Biochemist: The target is PtsN, the PTS IIA-like nitrogen regulatory protein.

Target sequence: MKISELLAPERIRIAAEAGGKKRALEILSELLADTSQDLSRNQVFTSMLGRERLGSTAIGSGIAIPHGRIEGLEESIGAFIRLQDAVDFDAADGAPVDMLFALIVPSQCAEEHLNALAALAHMFSHADFCDMLRKAEGPEDICKLLRGFETEAQQSPA

Starting minibinder sequence: SSEERRRLYERYMRRAARLLEELGAPALRLGLESYKDDDELARGAVYYIVKHLGASEEVVRRVEEEPDIAEVAKILVDFLEEERRRRQ

The two are predicted to dock like this:
Amino acid sequence: MKISELLAPERIRIAAEAGGKKRALEILSELLADTSQDLSRNQVFTSMLGRERLGSTAIGSGIAIPHGRIEGLEESIGAFIRLQDAVDFDAADGAPVDMLFALIVPSQCAEEHLNALAALAHMFSHADFCDMLRKAEGPEDICKLLRGFETEAQQSPA
Amino acid sequence: SSEERRRLYERYMRRAARLLEELGAPALRLGLESYKDDDELARGAVYYIVKHLGASEEVVRRVEEEPDIAEVAKILVDFLEEERRRRQ
Repeated sequence: MKISELLAPERIRIAAEAGGKKRALEILSELLADTSQDLSRNQVFTSMLGRERLGSTAIGSGIAIPHGRIEGLEESIGAFIRLQDAVDFDAADGAPVDMLFALIVPSQCAEEHLNALAALAHMFSHADFCDMLRKAEGPEDICKLLRGFETEAQQSPA
Repeated sequence: SSEERRRLYERYMRRAARLLEELGAPALRLGLESYKDDDELARGAVYYIVKHLGASEEVVRRVEEEPDIAEVAKILVDFLEEERRRRQ
């Protein structure tokens, strides 16, 4: 799974302000929908909020991976935000969330979806890499970091 | 009955989710929860999880070939219980 193919700079915002979980999901929905003629903000928001109601998508250490299935979507796409102030996300470790990687997927792609979630969680398990993401100065830097992470993984497969 | 089988499936899936959290695999829990309401997608999720966690080829084959989704969920629970015991 190539995480770097899920993002583009226009779907990244590193100085986002959200007062809570719902506002963070709204921002992510705008980023995901505004780059496509075939997606509406409400469609994406409703899917991600519906998933969040089944249980928090926080994975710990201030990180969440909101996600949802979209009928008719041809390929998965992602959005990334870093919040200026962390928000409560009902994380199991009690930590508020300041980094969110949202993922929307075609409705018929369970294995690819889990592969993407596992790849994202593996990447976010590296504390030094998360520190670099938290210090990045712009969307282009985020994309560059993701590509660099995947290049190292390919050259040193585990 | 069909209703009893569905309730059994749901109990296994909830237990699997708890086990995945205990094993430190939150991404796999997220994925499992996302697909539990569609049997074909749930099978795909279980398949991915057991392979990702290094299950034997026999376990993987049982997941692929078992026609009863409640039994597929049980295979997952049994595998995850074994994984938890191995890490103790």

Structural biologist: Every structure here, and every gain, loss or tie in binding, is computed rather than measured.

Biochemist: Would L30N/S34I strengthen how the binder grips the target?

Structural biologist: No, it weakens the predicted grip, so the starting design remains the running best. In the binder's second helix, L30 rests against target T57 and H67 and hydrogen-bonds to R51 through its backbone, while S34 hydrogen-bonds to target R51 and H67. The variant cannot be placed reliably on the target, so its contacts are unknown, and neither edit can be blamed alone.

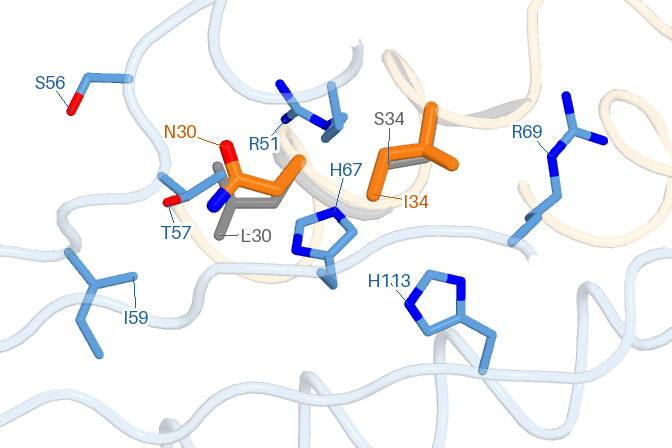
L30N/S34I laid onto the earlier design's pose near target R51, T57 and H67, with old side chains gray, new ones orange and target residues blue. Here and below, any dashes link polar atoms that lie close in one sampled model; some don't hold up in repeat predictions, and the text doesn't count them.

Biochemist: True or false: G44T strengthens binding to the target.

Structural biologist: True, predicted binding improves, and G44T is carried forward. The glycine, in the binder's third helix, has no steady target contact, whereas threonine reaches target A110. It probably fills unused space, though other contacts shift too: binder E21 now meets target A92, while some packing against target Q108 and L114 is lost.

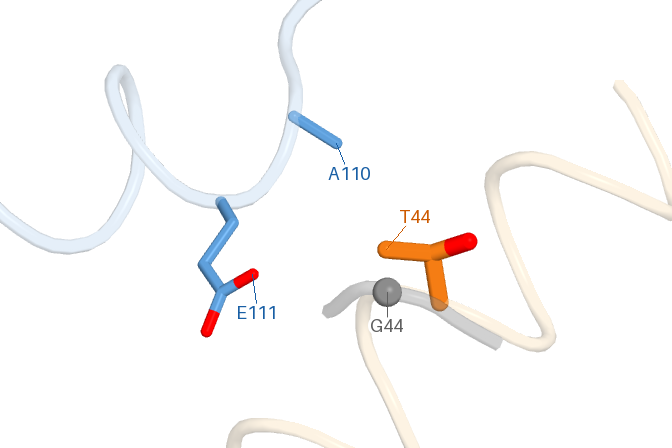
G44T beside target A110 and E111.

Biochemist: Is binding impaired by L30I?

Structural biologist: Not at all; it is predicted to be greatly enhanced, and this becomes the running best. Isoleucine keeps the backbone bond to target R51 and the packing on T57 and H67, but gives up leucine's current contacts with I59 and L117. Binder Y35 regains target L114. The contacts hardly explain so large a gain; perhaps branching nearer the backbone fits this surface better.

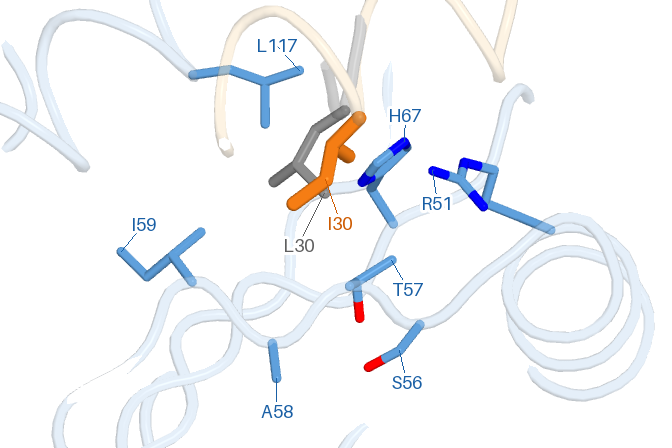
L30I among target R51, T57, I59, H67 and L117.

Biochemist: Is the S34D variant a stronger binder than the running best?

Structural biologist: No, it is modelled as weaker. Aspartate trades serine's hydrogen bond to target R51 for a salt bridge and bonds to H113 as well as H67. However, binder Y35 loses its own bond to H113, and binder I30 leaves H67. The larger, charged group seems to make its contacts at its neighbours' expense.

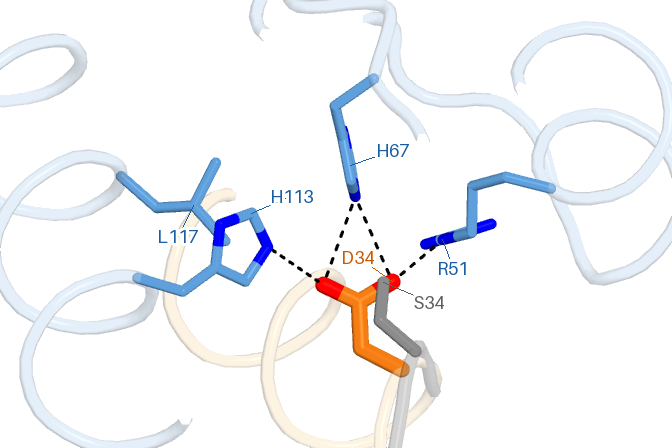
S34D with target R51, H67 and H113.

Biochemist: Is the A45V variant a stronger binder?

Structural biologist: No, it is expected to bind about as well, so alanine stays. From the third helix, A45 only grazes target L114, and valine packs against it. Binder D38 also gains a salt bridge to target R69, but binder T44 loses target A110 and E111. The gains and losses may simply cancel.

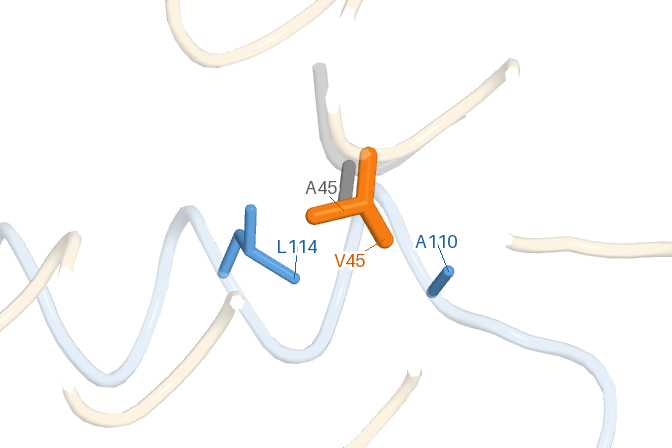
A45V next to target A110 and L114.

Biochemist: Would D39P/Y47K strengthen the binder's grip?

Structural biologist: Yes, it strengthens computed binding, and both third-helix edits are kept. Position 39 has no lasting target contact before or after, and lysine loses the faint touch Y47 has with target E111, so contacts don't explain the gain. Proline might steady the start of the helix, or lysine might favor the nearby negative charge, but this round cannot separate them.

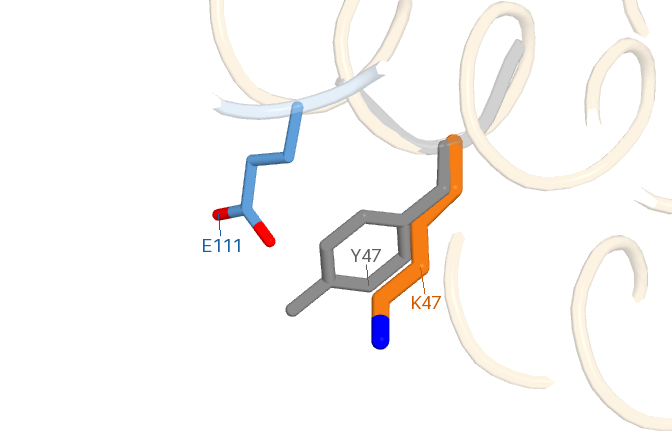
Y47K near target E111.

Biochemist: True or false: L28M strengthens binding.

Structural biologist: True, binding improves in the prediction, and M28 joins the running best. Leucine at this second-helix position only brushes target L114, while methionine lies against both L114 and A118. Its longer, flexible side chain plausibly reaches this nonpolar patch more easily, outweighing a lost contact between binder I30 and target H67.

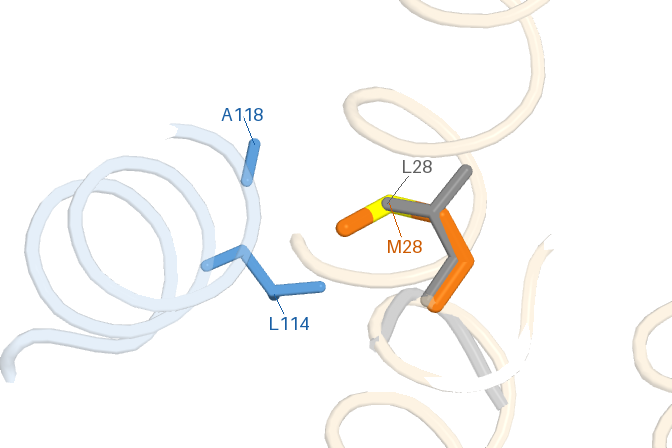
L28M with target L114 and A118.

Biochemist: Is binding impaired by I30F?

Structural biologist: Yes, predicted binding is impaired, and isoleucine stays. Phenylalanine adds target I59 and H67 to the existing packing on T57 and L117, but the backbone bond to R51 disappears. So do the hydrogen bonds from binder S34 to target R51 and from binder R29 to the backbone of target A58. The bulky ring may push this stretch of helix away from its polar partners.

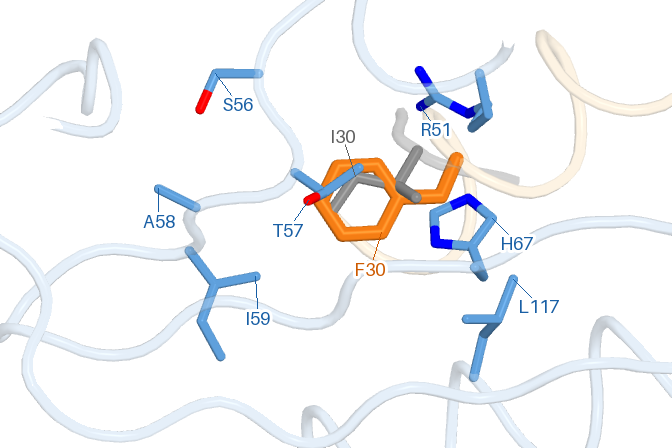
I30F among target R51, T57, I59, H67 and L117.

Biochemist: Is the I30L/Y35F variant a stronger binder than the running best?

Structural biologist: No, it is predicted to be far weaker. Leucine again spreads onto target I59 and H67. In the same helix, Y35 nestles against target R69, A110, H113 and L114 and hydrogen-bonds to H113; phenylalanine, lacking the hydroxyl, loses that bond and the L114 contact. Binder M28 also comes off its patch. Leucine has already fared worse than isoleucine at position 30, so the share due to Y35F is unclear.

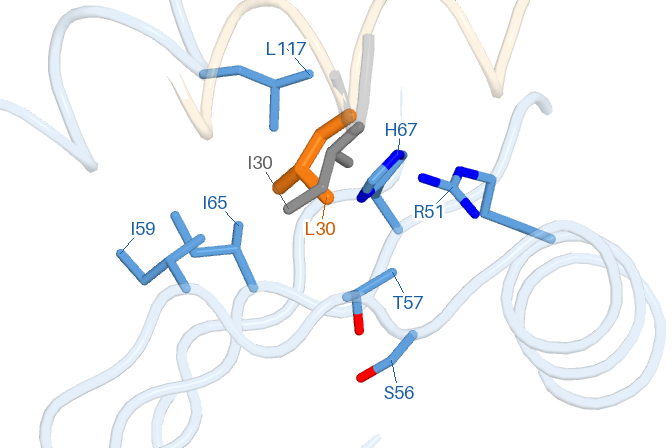
I30L with target T57, I59, H67 and L117.

Biochemist: Is the A45V/Y48F variant a stronger binder?

Structural biologist: No, its modelled binding is about the same, and neither edit is kept. Valine again reaches target L114. In the third helix, Y48 lies along target E111, L114 and N115 and hydrogen-bonds to N115. Phenylalanine gives up that bond and E111 but picks up target A118. The hydroxyl therefore looks dispensable, at least alongside V45.

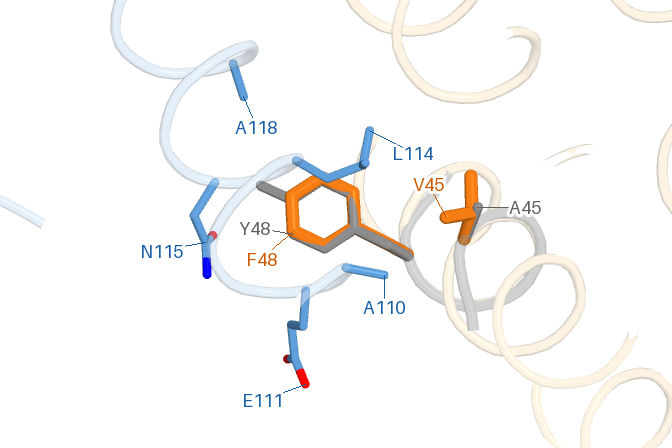
A45V/Y48F beside target E111, L114, N115 and A118.

Biochemist: Would Y35H tighten the binder's hold on the target?

Structural biologist: No, it greatly weakens the predicted hold. Histidine still touches target A110, H113 and L114, but hydrogen-bonds to R69 instead of H113. Binder A27, M28 and L41 also lose contacts with target L117, L114 and Q108, respectively. Tyrosine's longer reach and hydroxyl may seat the whole helix in a way the smaller ring cannot.

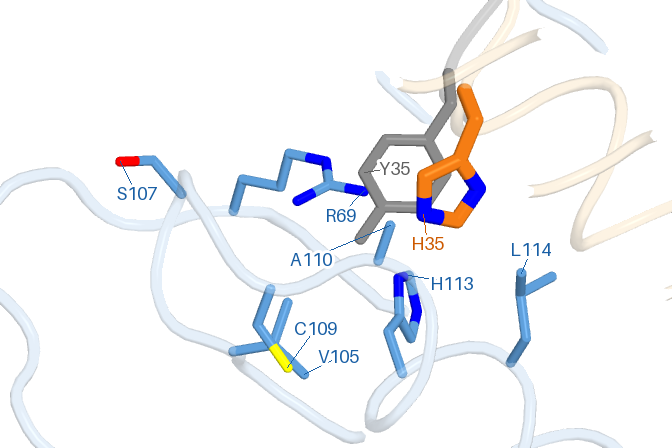
Y35H among target R69, A110, H113 and L114.

Biochemist: True or false: E21I/S34H strengthens binding to the target.

Structural biologist: False; computed binding gets much weaker. In the first helix, isoleucine loses the contact E21 makes with target A92. Histidine at 34 presses against target R51, H67, R69 and H113 and bonds to R69, but lacks serine's hydrogen bonds to R51 and H67. Crowding there is a reasonable suspicion, though either edit could contribute.

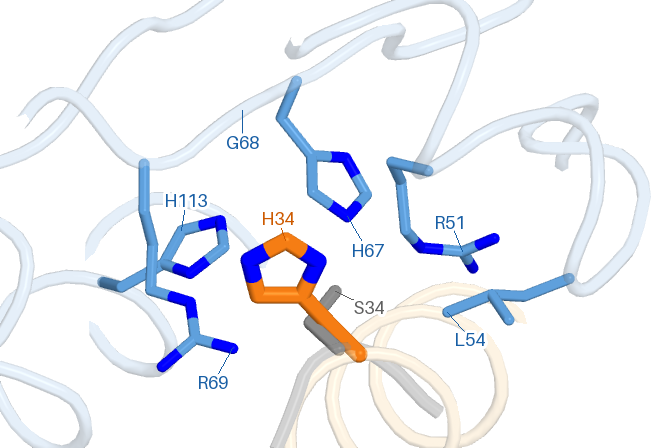
S34H with target R51, H67, R69 and H113.

Biochemist: Is binding impaired by E21K?

Structural biologist: Yes, it is predicted to suffer, so E21 stays. Glutamate sits against target A92, which lysine scarcely reaches. Losing that contact may matter, as may reversing the charge, although alanine has no charge of its own to explain a preference.

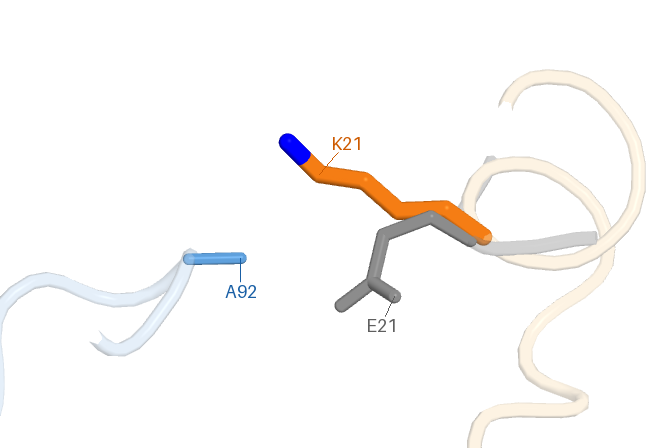
E21K near target A92.

Biochemist: Is the Y35Q variant a stronger binder than the running best?

Structural biologist: No, it is modelled as much weaker. Glutamine bonds to target R69 and still touches L114, but loses tyrosine's packing on A110 and H113 and its bond to H113. Binder A27 and M28 lose their nonpolar contacts too. As with histidine, a bond to R69 seems a poor substitute for a large ring whose hydroxyl can reach a partner.

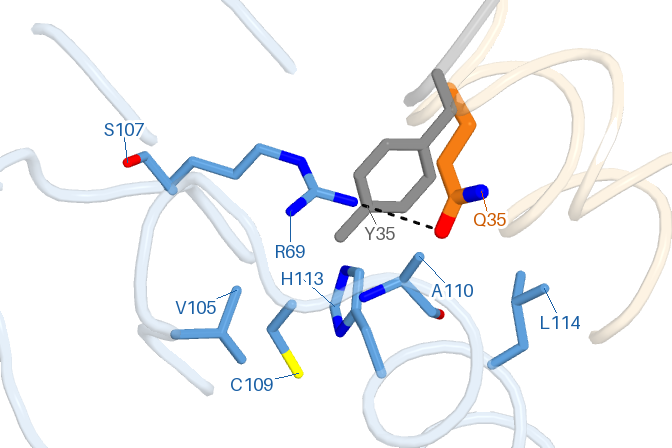
Y35Q among target R69, A110, H113 and L114.

Biochemist: Is the G31L variant a stronger binder?

Structural biologist: No, it is expected to be a far weaker one. G31, in the second helix, lightly touches target L114 and L117. Leucine packs against L114, but binder M28 loses that same partner, binder A27 leaves L117, and binder S34 loses its backbone bond to target R69. Having no side chain here probably lets the helix lie close, whereas leucine acts as a wedge.

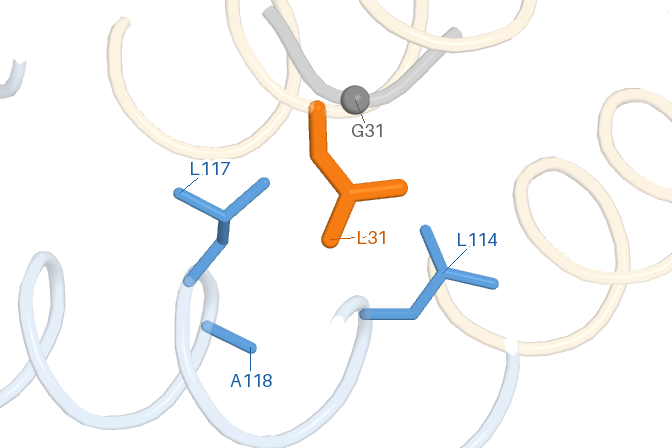
G31L beside target L114, L117 and A118.

Biochemist: Would S34N strengthen how the binder grips the target?

Structural biologist: No, it sharply weakens the predicted grip. Serine hydrogen-bonds to target R51 and H67 and, through its backbone, to R69. Asparagine makes none of those bonds and merely leans on R51. Being polar is apparently not enough; the site seems to need serine's short reach.

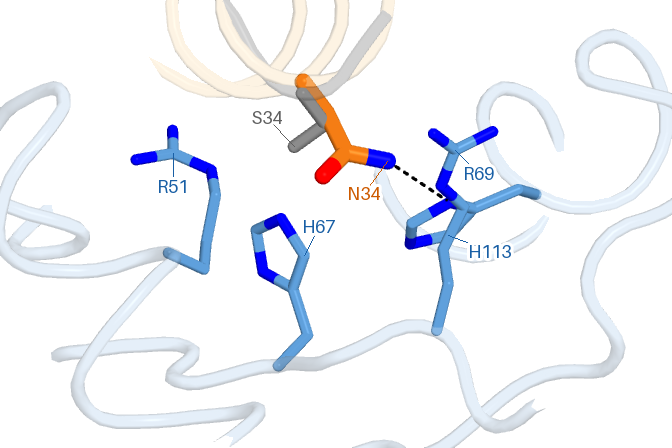
S34N with target R51, H67 and R69.

Biochemist: True or false: I30E strengthens binding.

Structural biologist: False; predicted binding gets far weaker. Glutamate forms a salt bridge with target R51 and a hydrogen bond to H67, but sacrifices the backbone bond to R51 and the packing on T57 and L117. Binder E21, M28 and R29 lose contacts as well. The new polar pairings probably cannot repay the lost packing and the cost of stripping water from a charge.

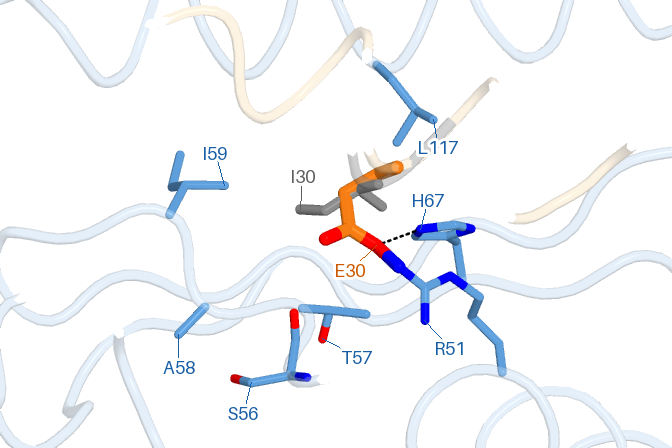
I30E among target R51, T57, H67 and L117.

Biochemist: Which design comes out best overall?

Structural biologist: The one carrying L28M/L30I/D39P/G44T/Y47K. It is predicted to bind far better than the starting design, and its interface is modelled with confidence.

Final sequence: SSEERRRLYERYMRRAARLLEELGAPAMRIGLESYKDDPELARTAVKYIVKHLGASEEVVRRVEEEPDIAEVAKILVDFLEEERRRRQ

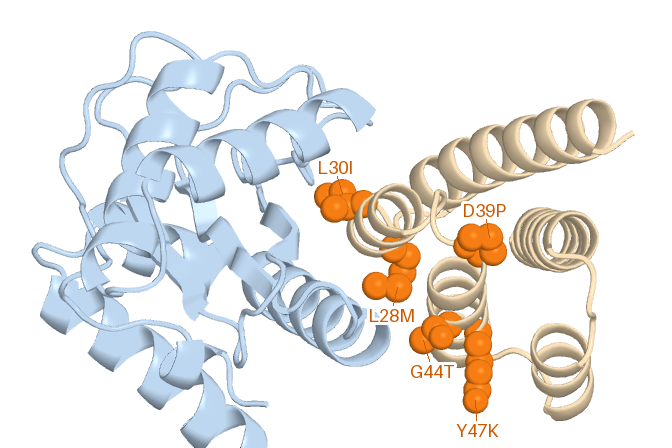
The whole final complex, with the target pale blue, the binder pale orange and side chains that differ from the start as orange spheres.

Biochemist: What does this target want from a binder?

Structural biologist: The predictions favor a closely seated second helix with precisely sized side chains. They favor isoleucine at 30 against target T57 and L117, glycine at 31, serine at 34 bonding to target R51 and H67, and tyrosine at 35 bonding to target H113. Methionine at 28 extends the nonpolar contact over target L114 and A118. Binder E33 forms a salt bridge with target R51, though no round tests it.

Around that core, they favor threonine at 44 against target A110 and E111, glutamate at 21 by target A92, and the binder's P39 and K47 as a pair. Binder positions 45 and 48 tolerate the conservative nonpolar edits tried. The predictions argue against an aromatic ring or a negative charge at 30, added bulk at 31 or 34, and smaller polar replacements at 35. On this surface, a new contact or salt bridge tends not to pay when it disturbs the contacts around it.